# Side-chain swaps in a minibinder against a DUF2202 protein

The target is a DUF2202 domain-containing protein from Bacillota, possibly just one domain of it.

Target sequence: MYRNLFQGAYPFDERQTTAEYGAKGALNATSLNLPQMLTYAIQDEYLAQARYRDVLNNFGYVRQFANIQQAELRHIQALLPLFQRYQVPVPADISETFVSTPASVKQAFAGAVQAEIDNISMYNKFLSYMLPKDVRMVFTNLRNASMNHLAAFERGLARDLHE

Starting binder: MTEEELKKIAEKYKKEIKNLKGKEKIIKPEEPITLDEFFKLSAIFQQYEDGIVNSFVDLEKDKYIIIIYLETDEGEKKLELEFPIKEE

The two are predicted to dock like this:
């Protein structure tokens, strides 16, 4: 009985660490093709959305997290047409398995700052490749959007340090 | 457009946000913008105190979208700008 349940719940998606998921997976890769870049991109947007939702669920309304979590949902939507165009299967969203609840709102801001830095680094790496025009446009926007999110989270972190 | 012209546009919309009667509005400017102008404009909005800026490319509708949240005396207000894409 238990052996069958474990086999049924033992996904072949054994990406249990952040080192192989989203931005960290992309940054650890020695080479990338377009399907891999699309996969890591949407995984990192999934992870950002899940991380920021977790903050809201555990600490209540914080405007940076509320507004930027909504943006991550739309970033996911912005990527989906590229998967269809380039015939890449959309990965299941398992990002919640990688989210750890921060100890405080201050730590939530610090974690968000690092998450946005990693996201920007991932897109900069992708943009060093030869990319179709539509992919390059979407990746450029997502990187630039994360630069704005980084600024908002940095301000939030700075306010916590001065209270 | 020059950076000065982009700053004037941003100030126009900042005033629009602060004068909103409701909590949110969508504006569809007629003048198309390039990817570079889109980035610069969103960055200008992000420099405003307490500003939160979200940006998106809508490939199906050929739009650059900027959503700005600003604190006002009446609480937080939201403006969505939907620009046509200007190809380079």
């Amino acid at each position: 009985m238990y052996r069958n349940l474990f086999q049924g719940a033992y996904p072949f998606d054994e990406r249990q660490t952040t080192a192989e998921y989203g931005a960290k997976g992309a940054l650890n890769a020695t080479s990338l093709n377009l399907p891999q870049m699309l996969t890591y991109a949407i995984q990192d947007e999934y992870l950002a959305q899940a991380r920021y939702r977790d903050v809201l669920n555990n600490f209540g309304y914080v405007r940076q997290f509320a507004n930027i979590q909504q943006a991550e949902l739309r970033h996911i939507q912005a990527l989906l047409p590229l998967f269809q165009r380039y015939q890449v299967p959309v990965p299941a969203d398992i990002s919640e398995t990688f989210v750890s609840t921060p100890a405080s709102v201050k730590q939530a801001f610090a974690g968000a700052v690092q998450a946005e830095i990693d996201n920007i680094s991932m897109y900069n790496k992708f943009l060093s490749y030869m990319l179709p025009k539509d992919v390059r446009m979407v990746f450029t926007n997502l990187r630039n959007a994360s630069m704005n999110h980084l600024a908002a989270f940095e301000r939030g972190l700075a306010r916590d340090l001065h209270e | 457009m020059t950076e000065e012209e982009l700053k004037k546009i941003a100030e126009k919309y900042k005033k629009e946000i602060k004068n909103l009667k409701g909590k949110e509005k969508i504006i569809k400017p007629e003048e198309p913008i390039t990817l570079d102008e889109f980035f610069k404009l969103s960055a200008i909005f992000q420099q405003y105190e307490d500003g939160i800026v979200n940006s998106f490319v809508d490939l199906e509708k050929d739009k650059y979208i900027i959503i700005i949240y600003l604190e006002t005396d009446e609480g937080e207000k939201k403006l969505e700008l939907e620009f046509p894409i200007k190809e380079e």

Every structure and outcome here is a model's prediction, not a laboratory measurement.

## N54E and L59M

The binder's Asn54, on strand 2, touches target Ala71 and hydrogen-bonds to His149 and the Asn67 backbone. Binder Leu59, in a loop, rests on target Val138.

The model finds this mutant far less likely to bind, so the starting design remains the parent. Glu54 trades the bond to target Asn67 for one to His75, while Met59 only grazes target Met137. Either longer side chain may fit poorly.

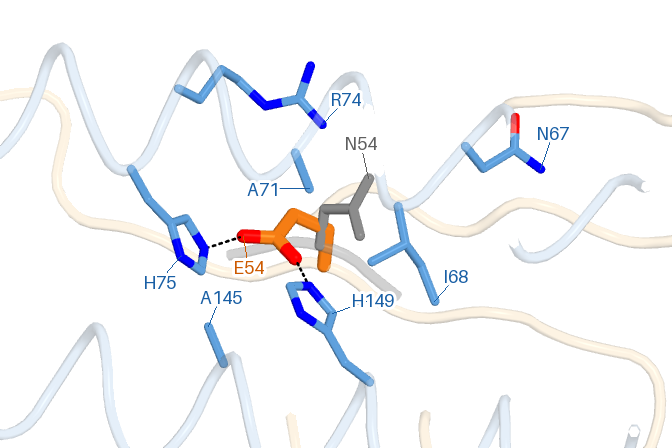
N54E beside target Asn67, Ala71, His75 and His149, with the old side chain gray, the new orange and the target blue. Here and below, any dashes link polar atoms that lie close in one sampled model; the text goes by what most predictions agree on, which may be fewer bonds.

## K14F and A43T

Binder Lys14, on helix 1, has no stable target contact, and Ala43, on helix 2, just brushes target Asn148.

Predicted binding becomes more likely, making this mutant the parent. Phe14 and Thr43 engage the target no more than their predecessors, so contacts don't explain the gain.

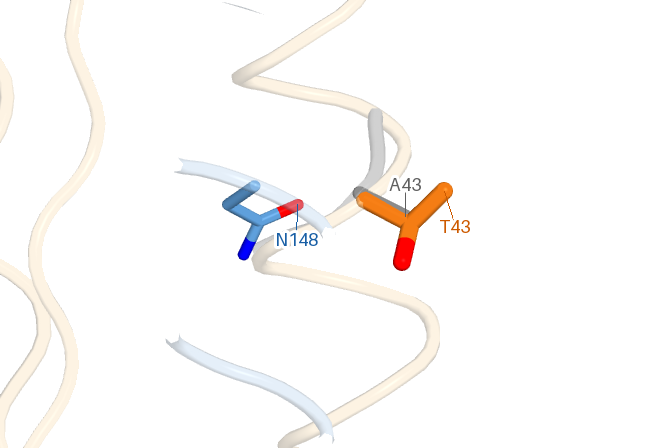
A43T beside target Asn148.

## V53S and V57E

On binder strand 2, Val53 lightly touches target Asn148 and His149, while Val57 sits against target Met137 and Asn141.

The pair is far less likely to bind, by the model, and is dropped. It cannot be placed confidently on the target. Burying a carboxylate near the target's methionine could be costly, as could losing two strand-favoring valines.

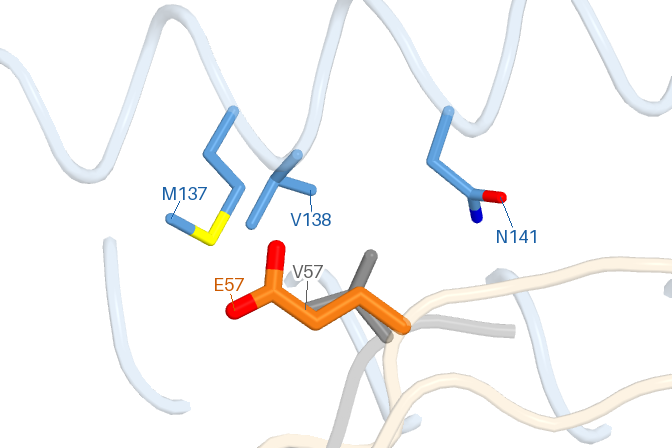
V57E laid onto the parent's pose, near target Met137, Val138 and Asn141.

## N54Q and F56M

Binder Asn54 still meets target Asn67, Ala71 and His149. Nearby, binder Phe56 lies across target Ala71, Arg74 and His75.

Modelled binding is much less likely, and the parent stays. Gln54 loses the bond to target His149, Met56 reaches only target Arg74, and binder Ser55 loses its hydrogen bonds. Both mutants that lengthen residue 54 fare badly, suggesting limited room, though each carries another swap.

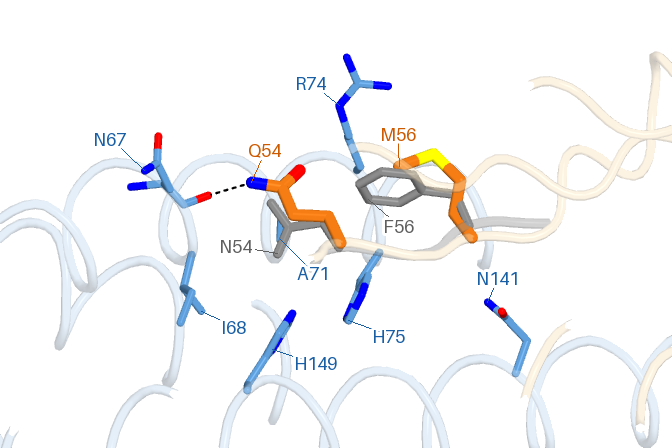
N54Q and F56M among target Asn67, Ala71, Arg74, His75 and His149.

## G51A and E76Q

The backbone of binder Gly51, in a loop, hydrogen-bonds to target Arg155. Binder Glu76, on strand 4, forms a salt bridge with target Arg63 and a hydrogen bond with Asn67.

This mutant is more likely to bind, by the model, and becomes the parent. Both hydrogen bonds survive, but the salt bridge goes. Alanine may stiffen the loop, although neither swap can be credited alone.

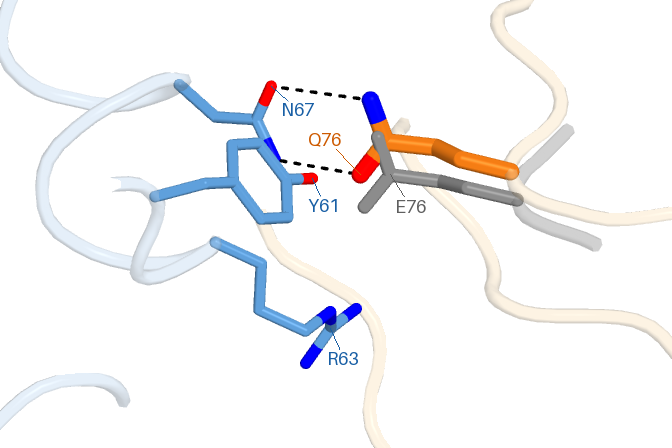
E76Q near target Tyr61, Arg63 and Asn67.

## L59Y and Y69Q

In this parent, binder Leu59 nestles among target Leu82, Arg85, Asp134 and Val138. Binder Tyr69, on strand 3, leans on target Asn67.

The predicted chance of binding falls sharply, and neither swap is kept. Tyr59 touches only target Met137 and Val138, while Gln69 turns to hydrogen-bond with target Arg63. The ring may not fit where leucine does, and new polar contacts elsewhere apparently fail to compensate.

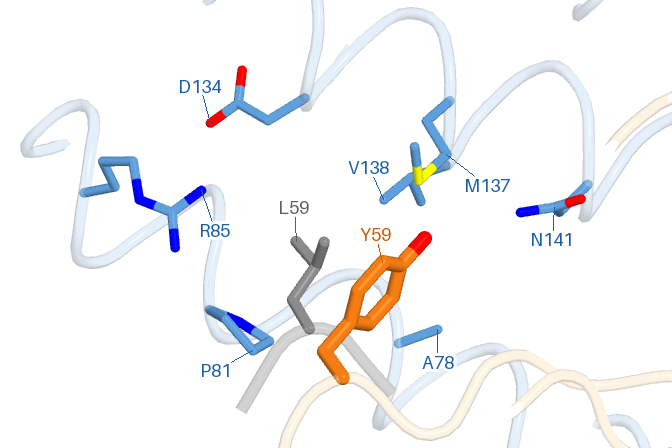
L59Y near target Arg85, Asp134, Met137 and Val138.

## L35A and Q46L

On binder helix 2, Leu35 covers target Met137 and Thr140. Gln46 lies against target Asn148 and Ala151, with a backbone hydrogen bond to Arg155.

The model rates binding less likely, so the parent holds. Leu46 preserves the glutamine's contacts, but Ala35 no longer reaches the target, making lost hydrophobic contact the more obvious suspect.

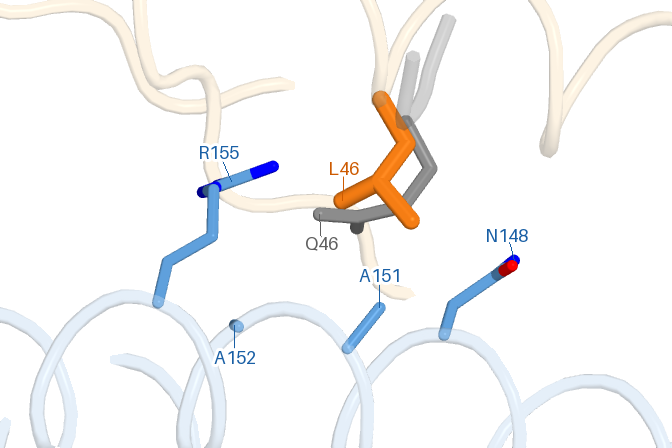
Q46L beside target Asn148, Ala151 and Arg155.

## I52T and L59F

Binder Ile52, on strand 2, fits against target Arg63, Gln64, Asn67 and Ile68. Binder Leu59 occupies its site between target Leu82, Arg85, Asp134 and Val138.

This mutant too is less likely to bind, by the model, and is set aside. Thr52 hydrogen-bonds to target Asn67 but gives up Arg63 and Gln64. Phe59 touches target Pro81, Met137 and Val138, abandoning Leu82 and Arg85 as tyrosine does. Both swaps plausibly worsen the fit.

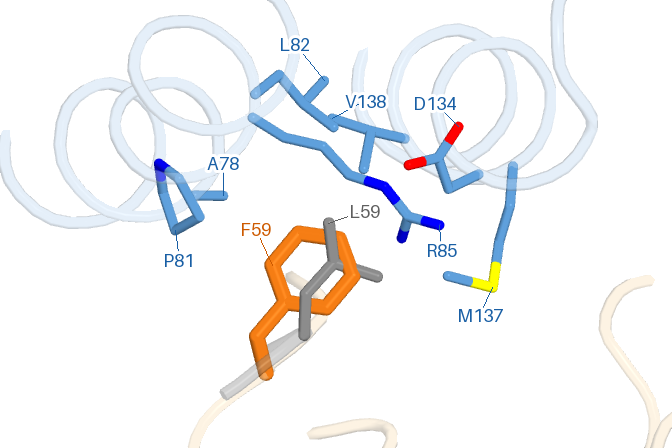
L59F among target Pro81, Leu82, Arg85, Met137 and Val138.

## N54D

Binder Asn54, which touches target Ala71 and bonds to Asn67 and His149, now changes alone.

By the model, binding is more likely, and this mutant takes over as parent. Asp54 loses the bond to target Asn67 but keeps Ala71 and His149, adding a hydrogen bond to His75 and a salt bridge with Arg74. Charge delivered without extra length probably suits this site. The longer Glu54 makes no such bridge.

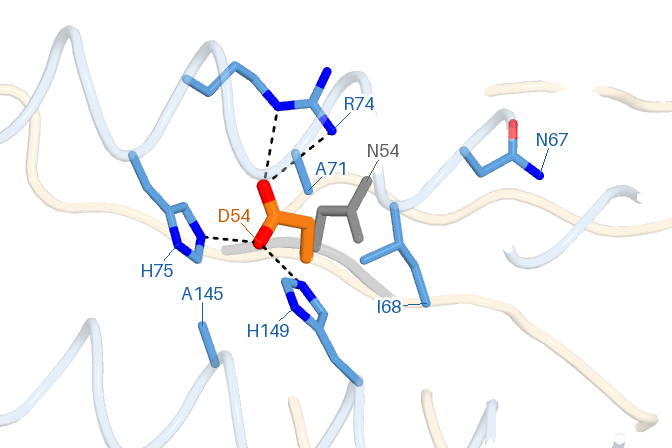
N54D among target Ala71, Arg74, His75 and His149.

## Q76Y

Binder Gln76 hydrogen-bonds to target Asn67.

Tyrosine lowers the predicted likelihood of binding, so glutamine stays. Tyr76 keeps the bond and adds contact with target Asn67, but binder Ser55, Val57 and Glu71 lose interactions with target Asn141, Val138 and Arg63, respectively. The bulky ring may nudge the whole sheet.

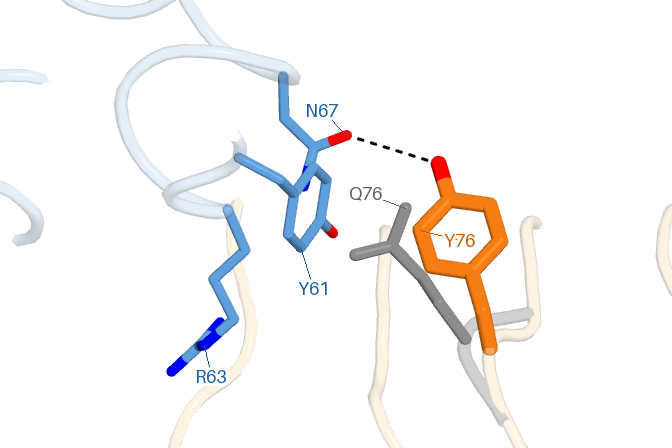
Q76Y near target Tyr61, Arg63 and Asn67.

## F56A and Q76E

Binder Phe56 now rests on target Arg74 and Ala78, with a backbone hydrogen bond to Asn141. Binder Gln76 bonds to target Asn67.

The model sees binding as about equally likely, and the parent is retained. Ala56 keeps only target Arg74, while Glu76 regains the salt bridge with target Arg63. Either the ring matters little or the swaps cancel.

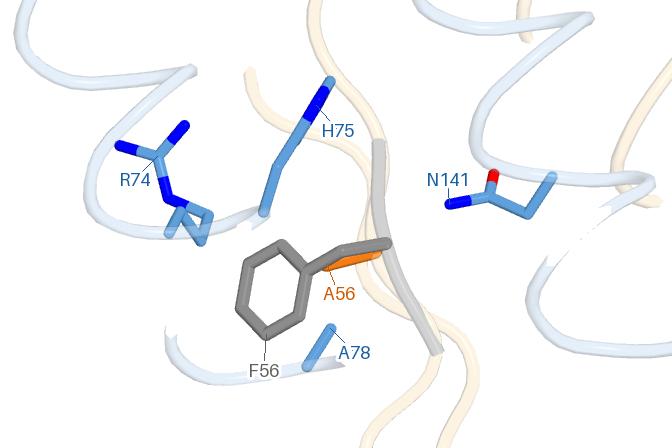
F56A near target Arg74, His75, Ala78 and Asn141.

## D50G

Binder Asp50, in a loop, makes a salt bridge with target Arg159 and a backbone hydrogen bond with Arg63.

The predicted chance of binding hardly moves, and aspartate stays. Gly50 keeps the backbone bond without the bridge, which suggests that this charge pair contributes little.

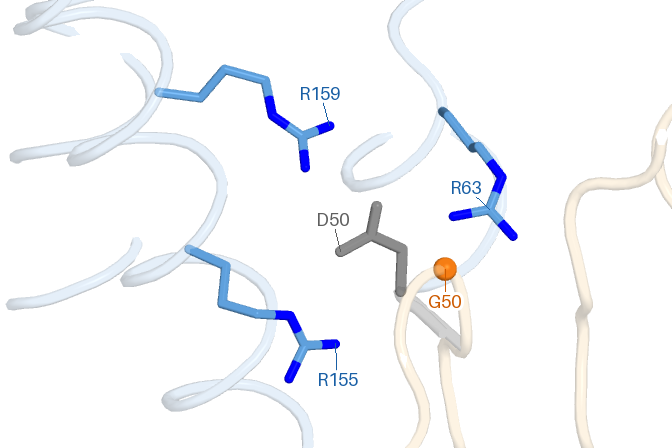
D50G near target Arg63, Arg155 and Arg159.

## L59A and E60R

Binder Leu59 contacts target Pro81, Leu82, Arg85 and Val138, and its neighbor Glu60 also touches Pro81.

The mutant is less likely to bind, by the model, and is discarded. Ala59 merely skims target Pro81, and Arg60 finds no lasting partner. Alanine probably leaves the hydrophobic site unfilled, and a positive charge near target Arg85 may add to the cost.

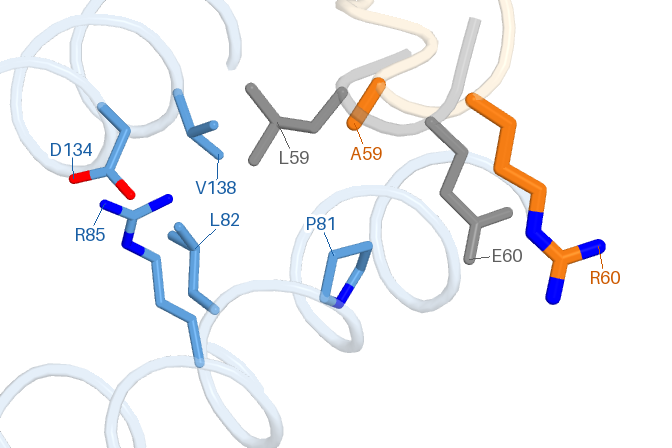
L59A and E60R near target Pro81, Leu82, Arg85 and Val138.

## Q76E

Binder Gln76, hydrogen-bonded to target Asn67, reverts to glutamate on its own.

Modelled binding is about as likely as before, so the parent stands. Glu76 keeps that bond and restores the salt bridge with target Arg63, to no evident benefit. This hints that G51A drove the earlier gain, and that the Phe56 ring is dispensable.

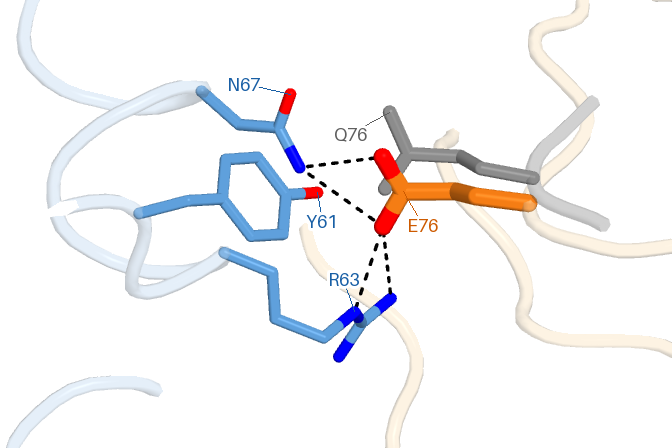
Q76E near target Tyr61, Arg63 and Asn67.

## Y64F

Binder Tyr64, on strand 3, lies against target Met137.

Removing the hydroxyl leaves the predicted likelihood of binding essentially unchanged, and tyrosine is kept. Phe64 still touches target Met137, so the ring seems sufficient, although binder Phe38 and Ser55 lose contacts with target Asn141.

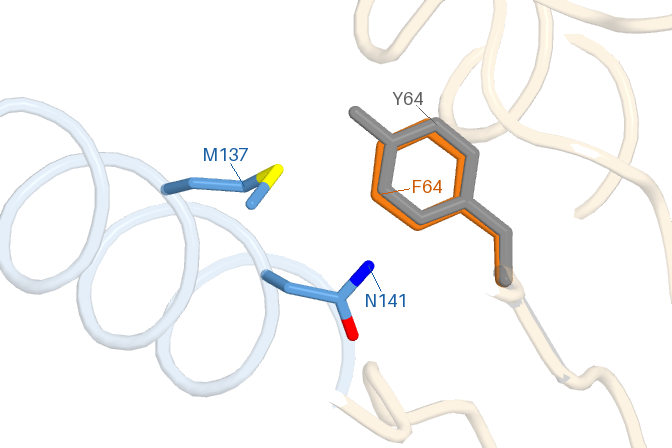
Y64F beside target Met137 and Asn141.

## The best design

The N54D mutant, which also carries K14F, A43T, G51A and E76Q, is the overall best. By the model, it is far more likely to bind than the starting design, and its interface is confidently predicted.

Final binder: MTEEELKKIAEKYFKEIKNLKGKEKIIKPEEPITLDEFFKLSTIFQQYEDAIVDSFVDLEKDKYIIIIYLETDEGQKKLELEFPIKEE

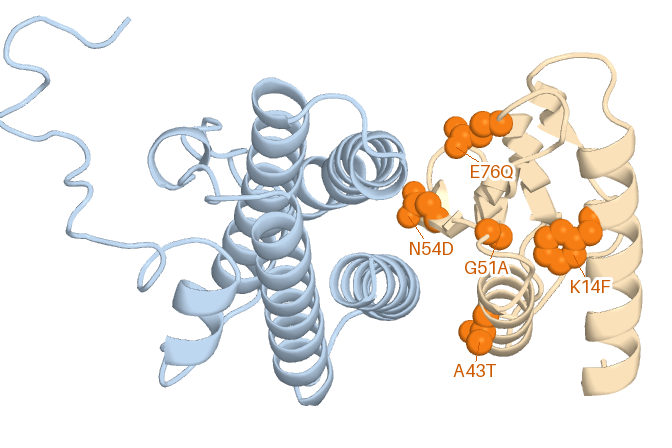
The final complex, target pale blue and binder pale orange, with side chains that differ from the start as orange spheres.

## What this target wants

The predictions favor a binder that lays strand 2 and helix 2 against the target's helices. The clearest preference is a short, acidic side chain at binder position 54, facing target Arg74, His75 and His149.

Paired swaps suggest keeping aliphatic residues around it: binder Ile52 by target Ile68, Val57 by target Met137 and Val138, Leu59 by target Leu82, and Leu35 by target Met137 and Thr140. Binder Phe38, Phe39, Ser42 and Ser55 also meet the target, but are untested.

Salt bridges from binder positions 50 and 76 appear optional, as does the Tyr64 hydroxyl. The predictions argue against tyrosine at binder position 76 and, less directly, against longer side chains at 54, charge at 57, rings or alanine at 59, and smaller residues at 35 and 52.